# Tuning an antibody Fv against a bacterial DUF4143 domain-containing protein

Target, a DUF4143 domain-containing protein: MVNFILENAEGKVVGIEVKASSTVTGRDFKGLHALSEAIGKRFHRGIVLYTGTENIPFGKYLHALPVSYLWTYGTKKQNRK

Starting Fv, with each chain numbered sequentially: VH: QVQLKESGPGLVAPSQSLSITCTVSGFSLTRYNVNWVRQPPGKGLEWLGMIDTGGSTTYNSALKSRLSISKDNSKSQVFLKMNSLHTDDTARYYCARVSKLMADYWGQGTTLTVSS VL: DIQMTQSPASLSASVGETVTITCRASGNIDKFLAWYQQKQGKSPQLLVYYASRLADGVPSRFSGSGSGTQYSLKINSLQPEDFGSYYCQHPYDPERTFGGGTKLEIK

This is the structural model for those sequences.
């Protein structure tokens, strides 16, 4: 369900799911909710990377983010206007 | 300035098909999803479906066998098709832009009357 | 999917009064709720998002509140232009159904 789990040296965890669609709903966060309940305080953030263009909050620690952000961050700094 | 405008036939007979065009300006269909919503006379809003930036669609499950939503990004147009019309389909039909899941800009709507 | 129940279905109030419209969700929606206003003869407009945030240009006499399953829209010092219908929506489900609506009539 959760596609990637990243853990830092302090044991804090970021869960990442990937969706090949620009349609995102609360159902896309079911696995991230389950991860959060399973690991408690170690849960830092849950992210669904999707093909839409907007950063959409789904909770205090839960967001849908454009998958293009992995690629376009530096481009935006150079090409902003 | 974000604008949406619906255009449709106005009056159709039962059992025929409806085709409504939503023409948008001030934003790109590659950036924003679009909802279709209808409102029967004197009644509330009924969500019909949505088309996302990639062209994938989601429909109201009660109507999905009769609905088709498509778009042409280059013409800035979204299309609603509904088959097998009944008089209960008489309503004002709206398209609306979706931003962060909310319908933030709406068209003026177009009235469809289904009558013999 | 979450079902939204609005109340009252209709109400009448005088200019200057304060009114409250409620929306109940069939399960916890964590403030992921929008309110839309439809003035008579006009298209709906986004009024409130995330339960309590006013959309651009919305007068401060409108306020949204709530958490969990219970949400409210309050209109202070009712004005003639506030007459119309109000709808809530939880747009985070695959089907983005609206509440049944509240017709507000101004005496």
């Amino acid at each position: 369900m959760v596609n990637f789990i990243l853990e830092n040296a302090e044991g804090k965890v970021v869960g990442i799911e990937v969706k090949a669609s620009s349609t995102v709903t609360g159902r896309d966060f079911k696995g991230l909710h389950a991860l959060s309940e399973a690991i408690g305080k170690r849960f830092h953030r849950g992210i669904v990377l999707y093909t839409g263009t907007e950063n959409i909050p789904f909770g205090k620690y839960l967001h849908a983010l454009p998958v293009s952000y992995l690629w376009t961050y530096g481009t935006k700094k150079q090409n902003r206007k | 300035q974000v604008q949406l405008k619906e255009s449709g036939p106005g009056l159709v007979a039962p059992s025929q098909s409806l085709s409504i065009t939503c023409t948008v300006s001030g934003f790109s269909l590659t950036r924003y999803n679009v909802n279709w919503v209808r409102q029967p006379p004197g009644k509330g809003l009924e969500w019909l479906g949505m088309i996302d930036t990639g062209g994938s669609t989601t429909y109201n499950s009660a109507l999905k066998s009769r609905l088709s939503i498509s778009k042409d990004n280059s013409k800035s147009q979204v299309f609603l098709k509904m088959n097998s019309l009944h008089t209960d389909d008489t309503a004002r039909y709206y398209c609306a832009r979706v931003s962060k899941l909310m319908a933030d800009y709406w068209g003026q709507g177009t009235t469809l009357t289904v009558s013999s | 999917d979450i079902q939204m129940t609005q109340s009252p279905a209709s109400l009448s109030a005088s200019v200057g009064e304060t009114v409250t419209i409620t929306c109940r969700a069939s399960g916890n929606i964590d403030k992921f709720l929008a309110w839309y206003q439809q003035k008579q003869g006009k298209s709906p407009q986004l009024l409130v998002y995330y339960a309590s945030r006013l959309a651009d240009g919305v007068p401060s006499r409108f306020s949204g509140s709530g958490s969990g399953t219970q949400y409210s829209l309050k209109i202070n010092s009712l004005q003639p232009e506030d007459f119309g219908s109000y709808y809530c929506q939880h747009p985070y489900d695959p089907e983005r159904t609206f509440g049944g609506g509240t017709k507000l009539e101004i005496k």

Every structure and change in binding described here came from computational prediction, not measurement.

## Candidate 1

Heavy V98P + heavy S99R + light F32I + light D93N made predicted binding much weaker than that of the starting template. Heavy S99 had hydrogen-bonded to target E54, and light F32 had rested against target P57, F58 and G59. The candidate could not be placed reliably, so its contacts were unknown.

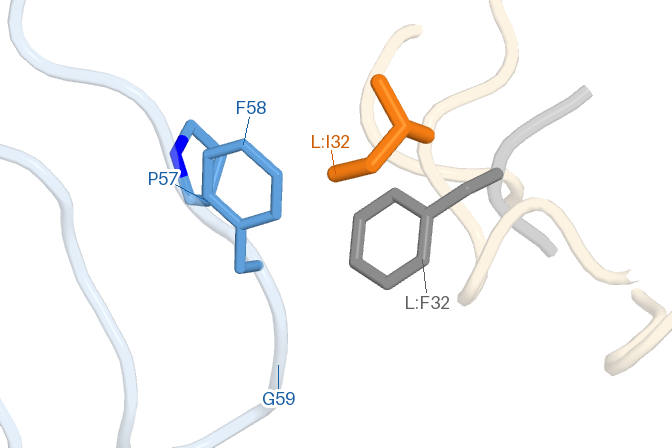
Light F32I, with the old side chain gray, the new one orange, and target P57, F58 and G59 blue. Each close-up shows one of several predicted models, with close polar atoms joined by dashes; the text counts only contacts that most of the models share.

## Candidate 2

With heavy D52T + heavy G54F, predicted binding was far weaker. Heavy D52 had hydrogen-bonded to target S21, S22 and T23. Removing a carboxylate suited to these hydroxyls, or adding a ring nearby, may have disrupted the fit, but no dependable pose emerged.

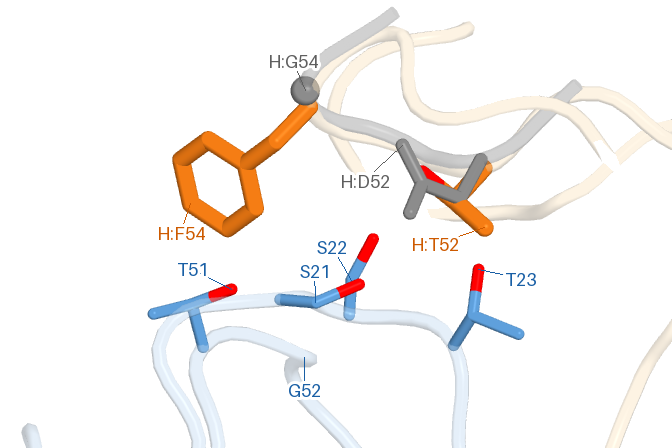
Heavy D52T + heavy G54F, overlaid on the template's pose near target S21, S22 and T23.

## Candidate 3

Heavy R31Q + heavy L101M + light P91S strengthened predicted binding and became the template. The flexible methionine kept leucine's contact with target F58 and traded I56 for V24 and T25. Light S91 gained a backbone hydrogen bond with target G26, perhaps helped by the removal of proline's constraining ring. Heavy Q31 kept the backbone bond to target T53 and added packing there. Any of the three could have contributed.

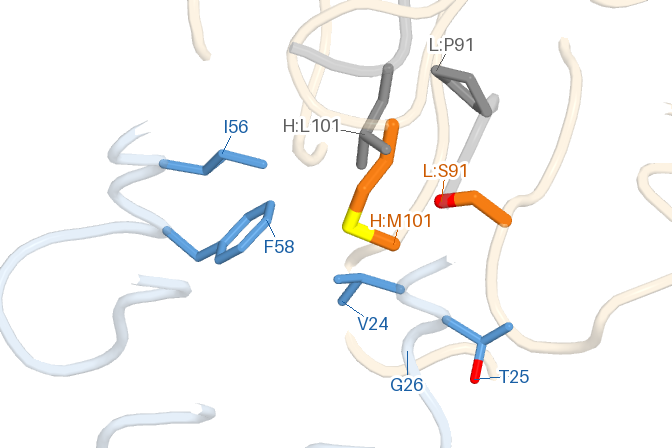
Heavy L101M + light P91S with target V24, T25, G26, I56 and F58.

## Candidate 4

Predicted binding grew stronger with heavy S56T + light D30L, and both were carried forward. Where aspartate had made no lasting contact, light L30 lay against K30 and H33 on a target helix, plausibly covering the lysine's hydrocarbon stem and the histidine ring. Heavy position 56 had no steady contact before or after, although nearby heavy D52 regained a hydrogen bond to target T23.

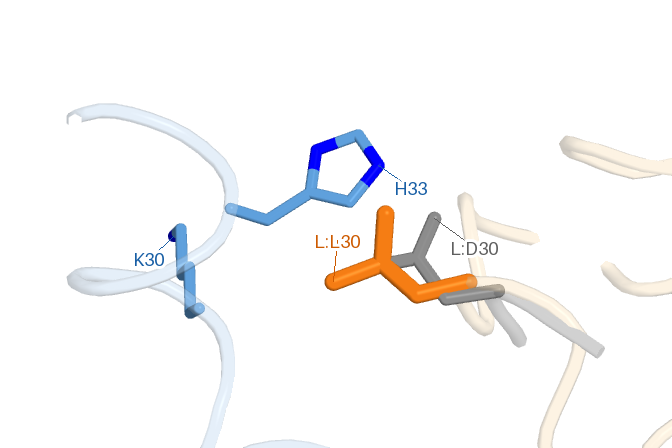
Light D30L beside target K30 and H33.

## Candidate 5

Heavy S99P + light Y92I + light R96L gave much weaker predicted binding. The nonpolar replacements lost the hydrogen bonds from heavy S99 to target E54 and from light R96 to the target V24 backbone. Light I92 still touched target G26 and R27 but lacked tyrosine's backbone bond with G26.

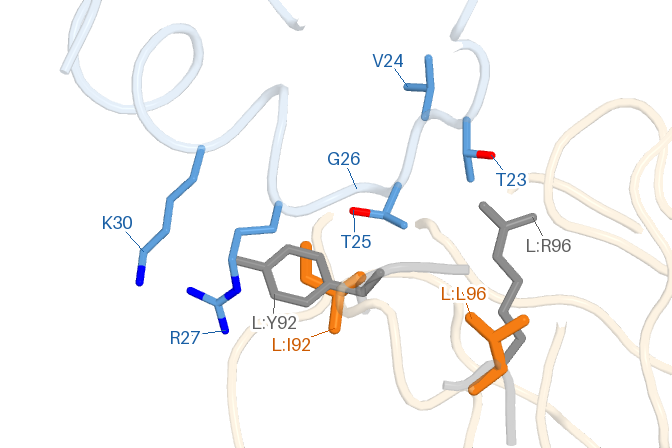
Light Y92I + light R96L along target T23 through R27.

## Candidate 6

For heavy Y32R + heavy N33D + light Y92L, predicted binding was weaker. Heavy R32 added a salt bridge to target E54, and light L92 preserved the backbone bonds with target G26 and R27. Heavy D33 bonded to target S22 and T23 while heavy D52 let go of both, suggesting that the two carboxylates competed for the same partners.

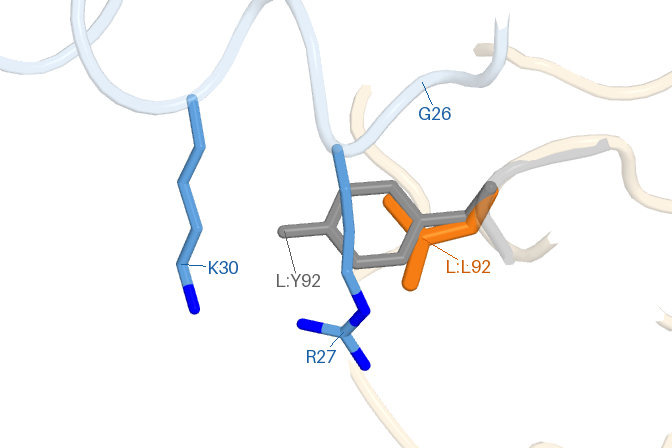
Light Y92L near target G26, R27 and K30.

## Candidate 7

Heavy Q31S + light L30W + light R53M + light P94G left predicted binding about the same, and the template stayed. Light M53 gained packing against target P57 and F58, whereas light W30 kept target H33 but lost K30. The smaller heavy S31 and light G94 gave up packing on target T53 and T25, respectively. Gains and losses may have cancelled.

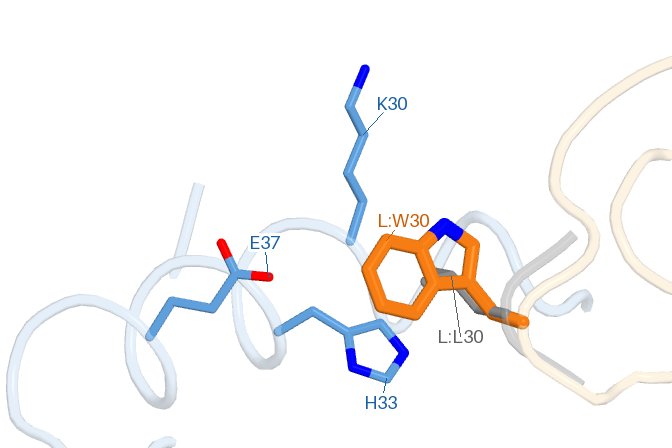
Light L30W with target K30, H33 and E37.

## Candidate 8

Heavy N33T + heavy M102S + light R53N + light P94T produced stronger predicted binding and a new template. The contacts did not explain why. Heavy T33 lost asparagine's bond to the target S22 backbone, and light T94 only grazed target T23 and T25, where proline had pressed against T25. Neither heavy S102 nor light N53 engaged the target steadily.

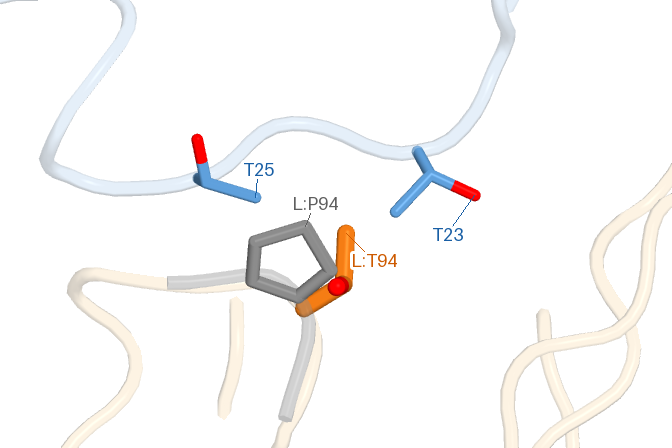
Light P94T next to target T23 and T25.

## Candidate 9

Predicted binding hardly changed with heavy G54H + light L30M, so neither was kept. Glycine had only brushed target S22, whereas histidine packed there and hydrogen-bonded to target T51. Methionine retained leucine's helix contacts and added target F29. The extra contacts brought no evident net benefit.

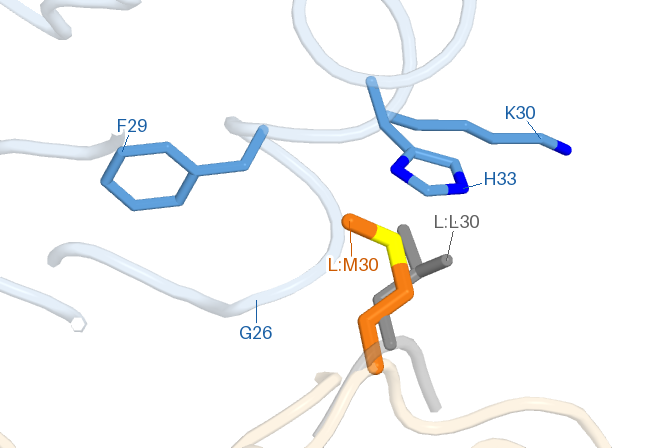
Light L30M among target G26, F29, K30 and H33.

## Candidate 10

Heavy S99L + heavy K100Q + light L30G weakened predicted binding sharply. Heavy L99 touched target E54 without serine's hydrogen bond, and light G30 had no side chain to cover target K30 and H33. These seemed the likelier causes, since heavy Q100 preserved lysine's contacts with target E54 and I56.

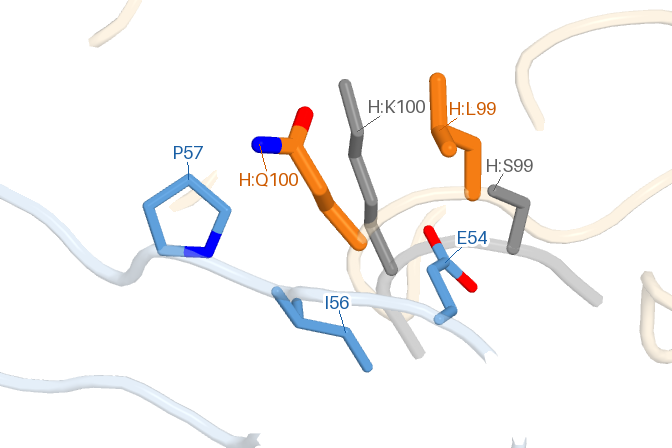
Heavy S99L + heavy K100Q near target E54, I56 and P57.

## Candidate 11

With heavy T53A + light F32S + light L33V, predicted binding was stronger, and all three entered the template. Heavy A53 lost threonine's side-chain bond to target S22 but kept the backbone bond, and heavy G54 added another. Light S32 gave up most of phenylalanine's contact with target G26, F29 and F58, while light position 33 stayed out of steady contact. Smaller side chains may have let the loops settle better, though the contacts left the cause unclear.

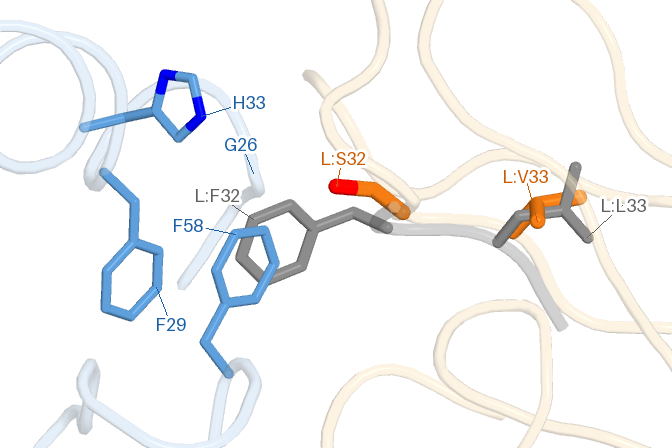
Light F32S + light L33V with target G26, F29, H33 and F58.

## Candidate 12

Heavy Y32F + heavy D52V + light Y92E led to far weaker predicted binding. Valine replaced the hydrogen bonds to target S22 and T23 with simple packing on T23, probably a poor trade on this polar loop. Heavy F32 largely lost contact with target E54. Light E92 gained a salt bridge to target R27 but dropped the backbone bond with G26.

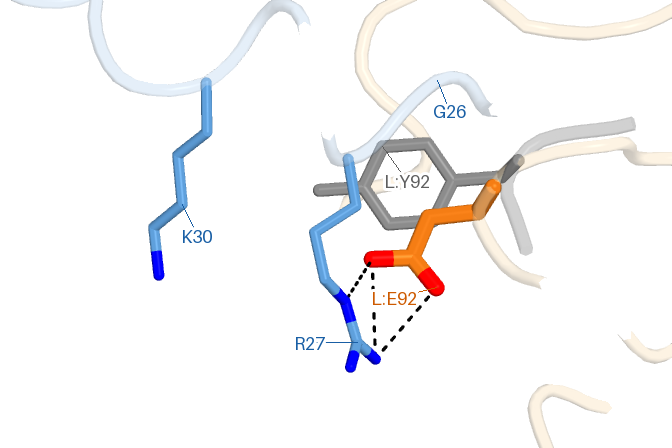
Light Y92E beside target G26, R27 and K30.

## Candidate 13

Predicted binding was much weaker for heavy S99T + light S32R + light D93Y + light T94I. The substitutions removed the charge that paired light D93 with target R27, added bulk at two lightly touching positions, and branched the serine that bonded to target E54. The resulting pose was too uncertain to interpret.

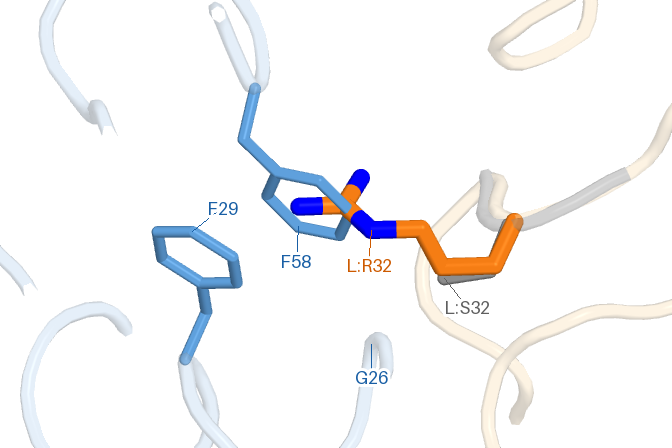
Light S32R, overlaid on the template's pose near target G26, F29 and F58.

## Candidate 14

Heavy Y32R + heavy G54M + light Y50F made little difference to predicted binding and was set aside. Heavy R32 lay against target E54 as tyrosine had, and heavy M54 added packing on target S21, S22 and T51. Light F50 lost the hydrogen bond to the target F58 backbone but covered I56, P57 and F58, which may have compensated.

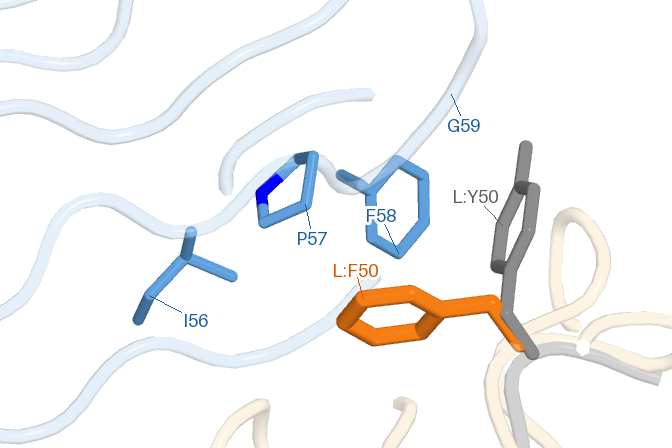
Light Y50F along target I56 through G59.

## Candidate 15

Light L30K + light S32T + light D93E weakened predicted binding. Light K30 kept target H33 but lost target K30 and F58, possibly because the two lysines repelled each other. The decline came even though light T32 packed more closely on target G26 and F58 and light E93 preserved the salt bridge to target R27.

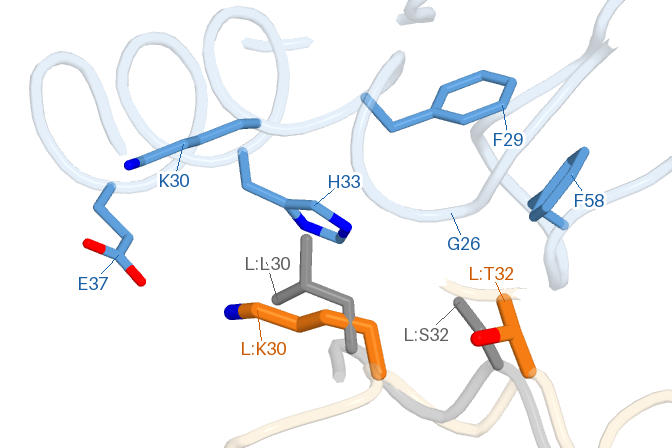
Light L30K + light S32T with target G26, K30, H33 and F58.

## Candidate 16

After heavy G54L + heavy M101I + light Y50N, predicted binding was far weaker. Heavy L54 lost glycine's backbone bond to target S22, and the shorter, branched heavy I101 no longer reached target I56. Light N50 shifted its hydrogen bond from the target F58 backbone to that of P57 and lost G59. Thinner coverage of this largely nonpolar stretch probably contributed.

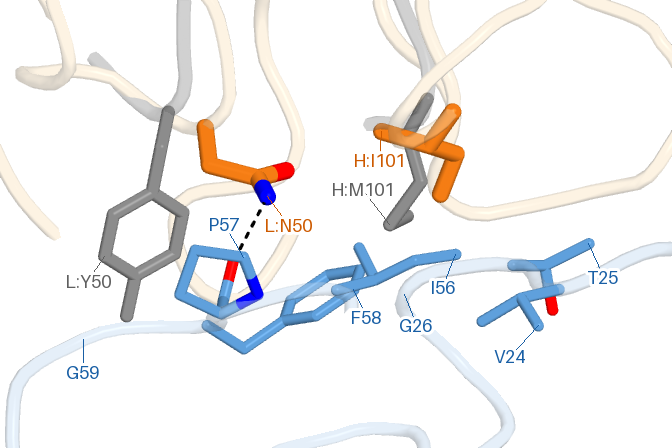
Heavy M101I + light Y50N near target V24, T25 and I56 through G59.

## Candidate 17

Heavy K100H + light D93W + light R96F resulted in weaker predicted binding. The light-chain rings touched target R27 and T25, apparently too little to replace the salt bridge to R27 and the hydrogen bond to the V24 backbone. Heavy H100 kept its backbone bond to target E54 while its packing moved from P57 to I56.

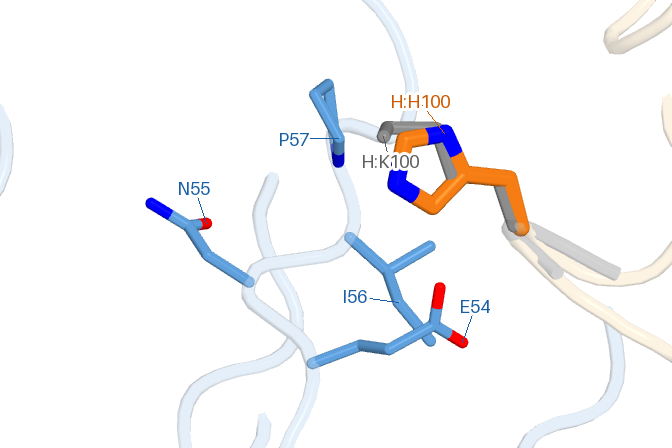
Heavy K100H beside target E54 through P57.

## Candidate 18

Predicted binding became much weaker with heavy K100H + light L30S + light Y50W + light R96T. Light S30 lost nearly all of leucine's packing, and light T96 lost the bond to target V24. Heavy H100 again shifted to target I56. Light W50 reached target G26 and F29 and may have crowded its neighbours, since light Y92 lost its bond with target G26 and heavy M101 left target I56.

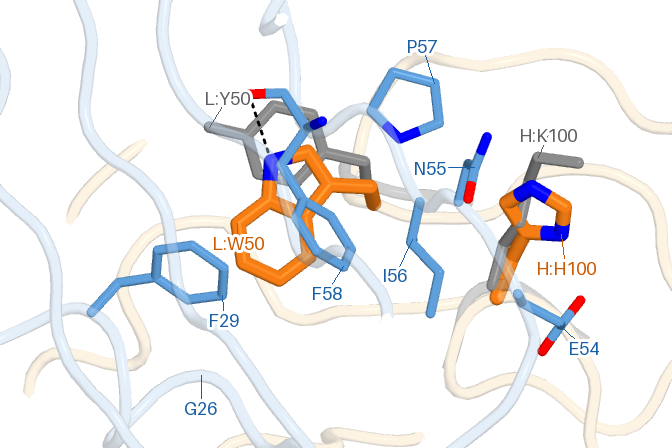
Heavy K100H + light Y50W with target G26, F29 and E54 through F58.

## The final design

Candidate 11 was the best overall, with far stronger predicted binding than the starting Fv and a confidently modelled interface. It carried heavy R31Q + N33T + T53A + S56T + L101M + M102S and light D30L + F32S + L33V + R53N + P91S + P94T.

Final sequence: VH: QVQLKESGPGLVAPSQSLSITCTVSGFSLTQYTVNWVRQPPGKGLEWLGMIDAGGTTTYNSALKSRLSISKDNSKSQVFLKMNSLHTDDTARYYCARVSKMSADYWGQGTTLTVSS VL: DIQMTQSPASLSASVGETVTITCRASGNILKSVAWYQQKQGKSPQLLVYYASNLADGVPSRFSGSGSGTQYSLKINSLQPEDFGSYYCQHSYDTERTFGGGTKLEIK

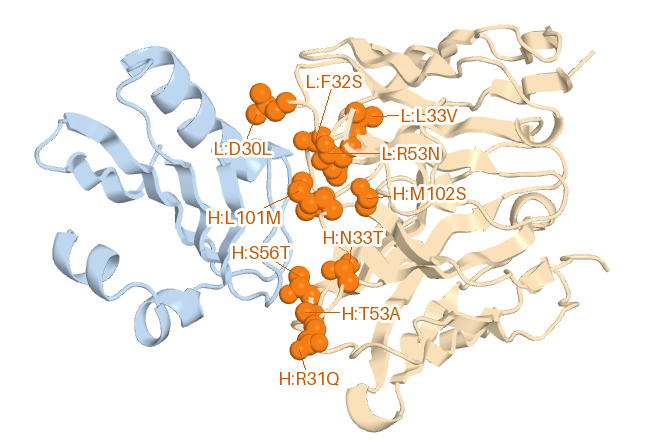
The final complex, with the target pale blue, the binder pale orange and side chains that differ from the start as orange spheres.

## What the target wanted from a binder

Substitutions always came in groups, so preferences at single positions remained inferences. The predictions favored specific polar partners: heavy D52 for target S22 and T23, small heavy S99 for target E54, acidic light D93 for target R27, and light R96 for the target V24 backbone. Main-chain bonds completed this network, from heavy A53 and G54 to target S22, heavy K100 to target E54, and light S91 and Y92 to target G26.

Around target F58 and the adjoining helix, the predictions favored nonpolar cover: a flexible methionine at heavy 101, a hydrophobic side chain at light 30, and a tyrosine-sized ring at light 50. Small residues sufficed at heavy 53 and light 32.

They disfavored candidates that replaced heavy D52, heavy S99, light Y92, light D93 or light R96, or that put a tiny or charged residue at light 30. Added bulk that cost an established hydrogen bond or salt bridge generally brought no predicted gain.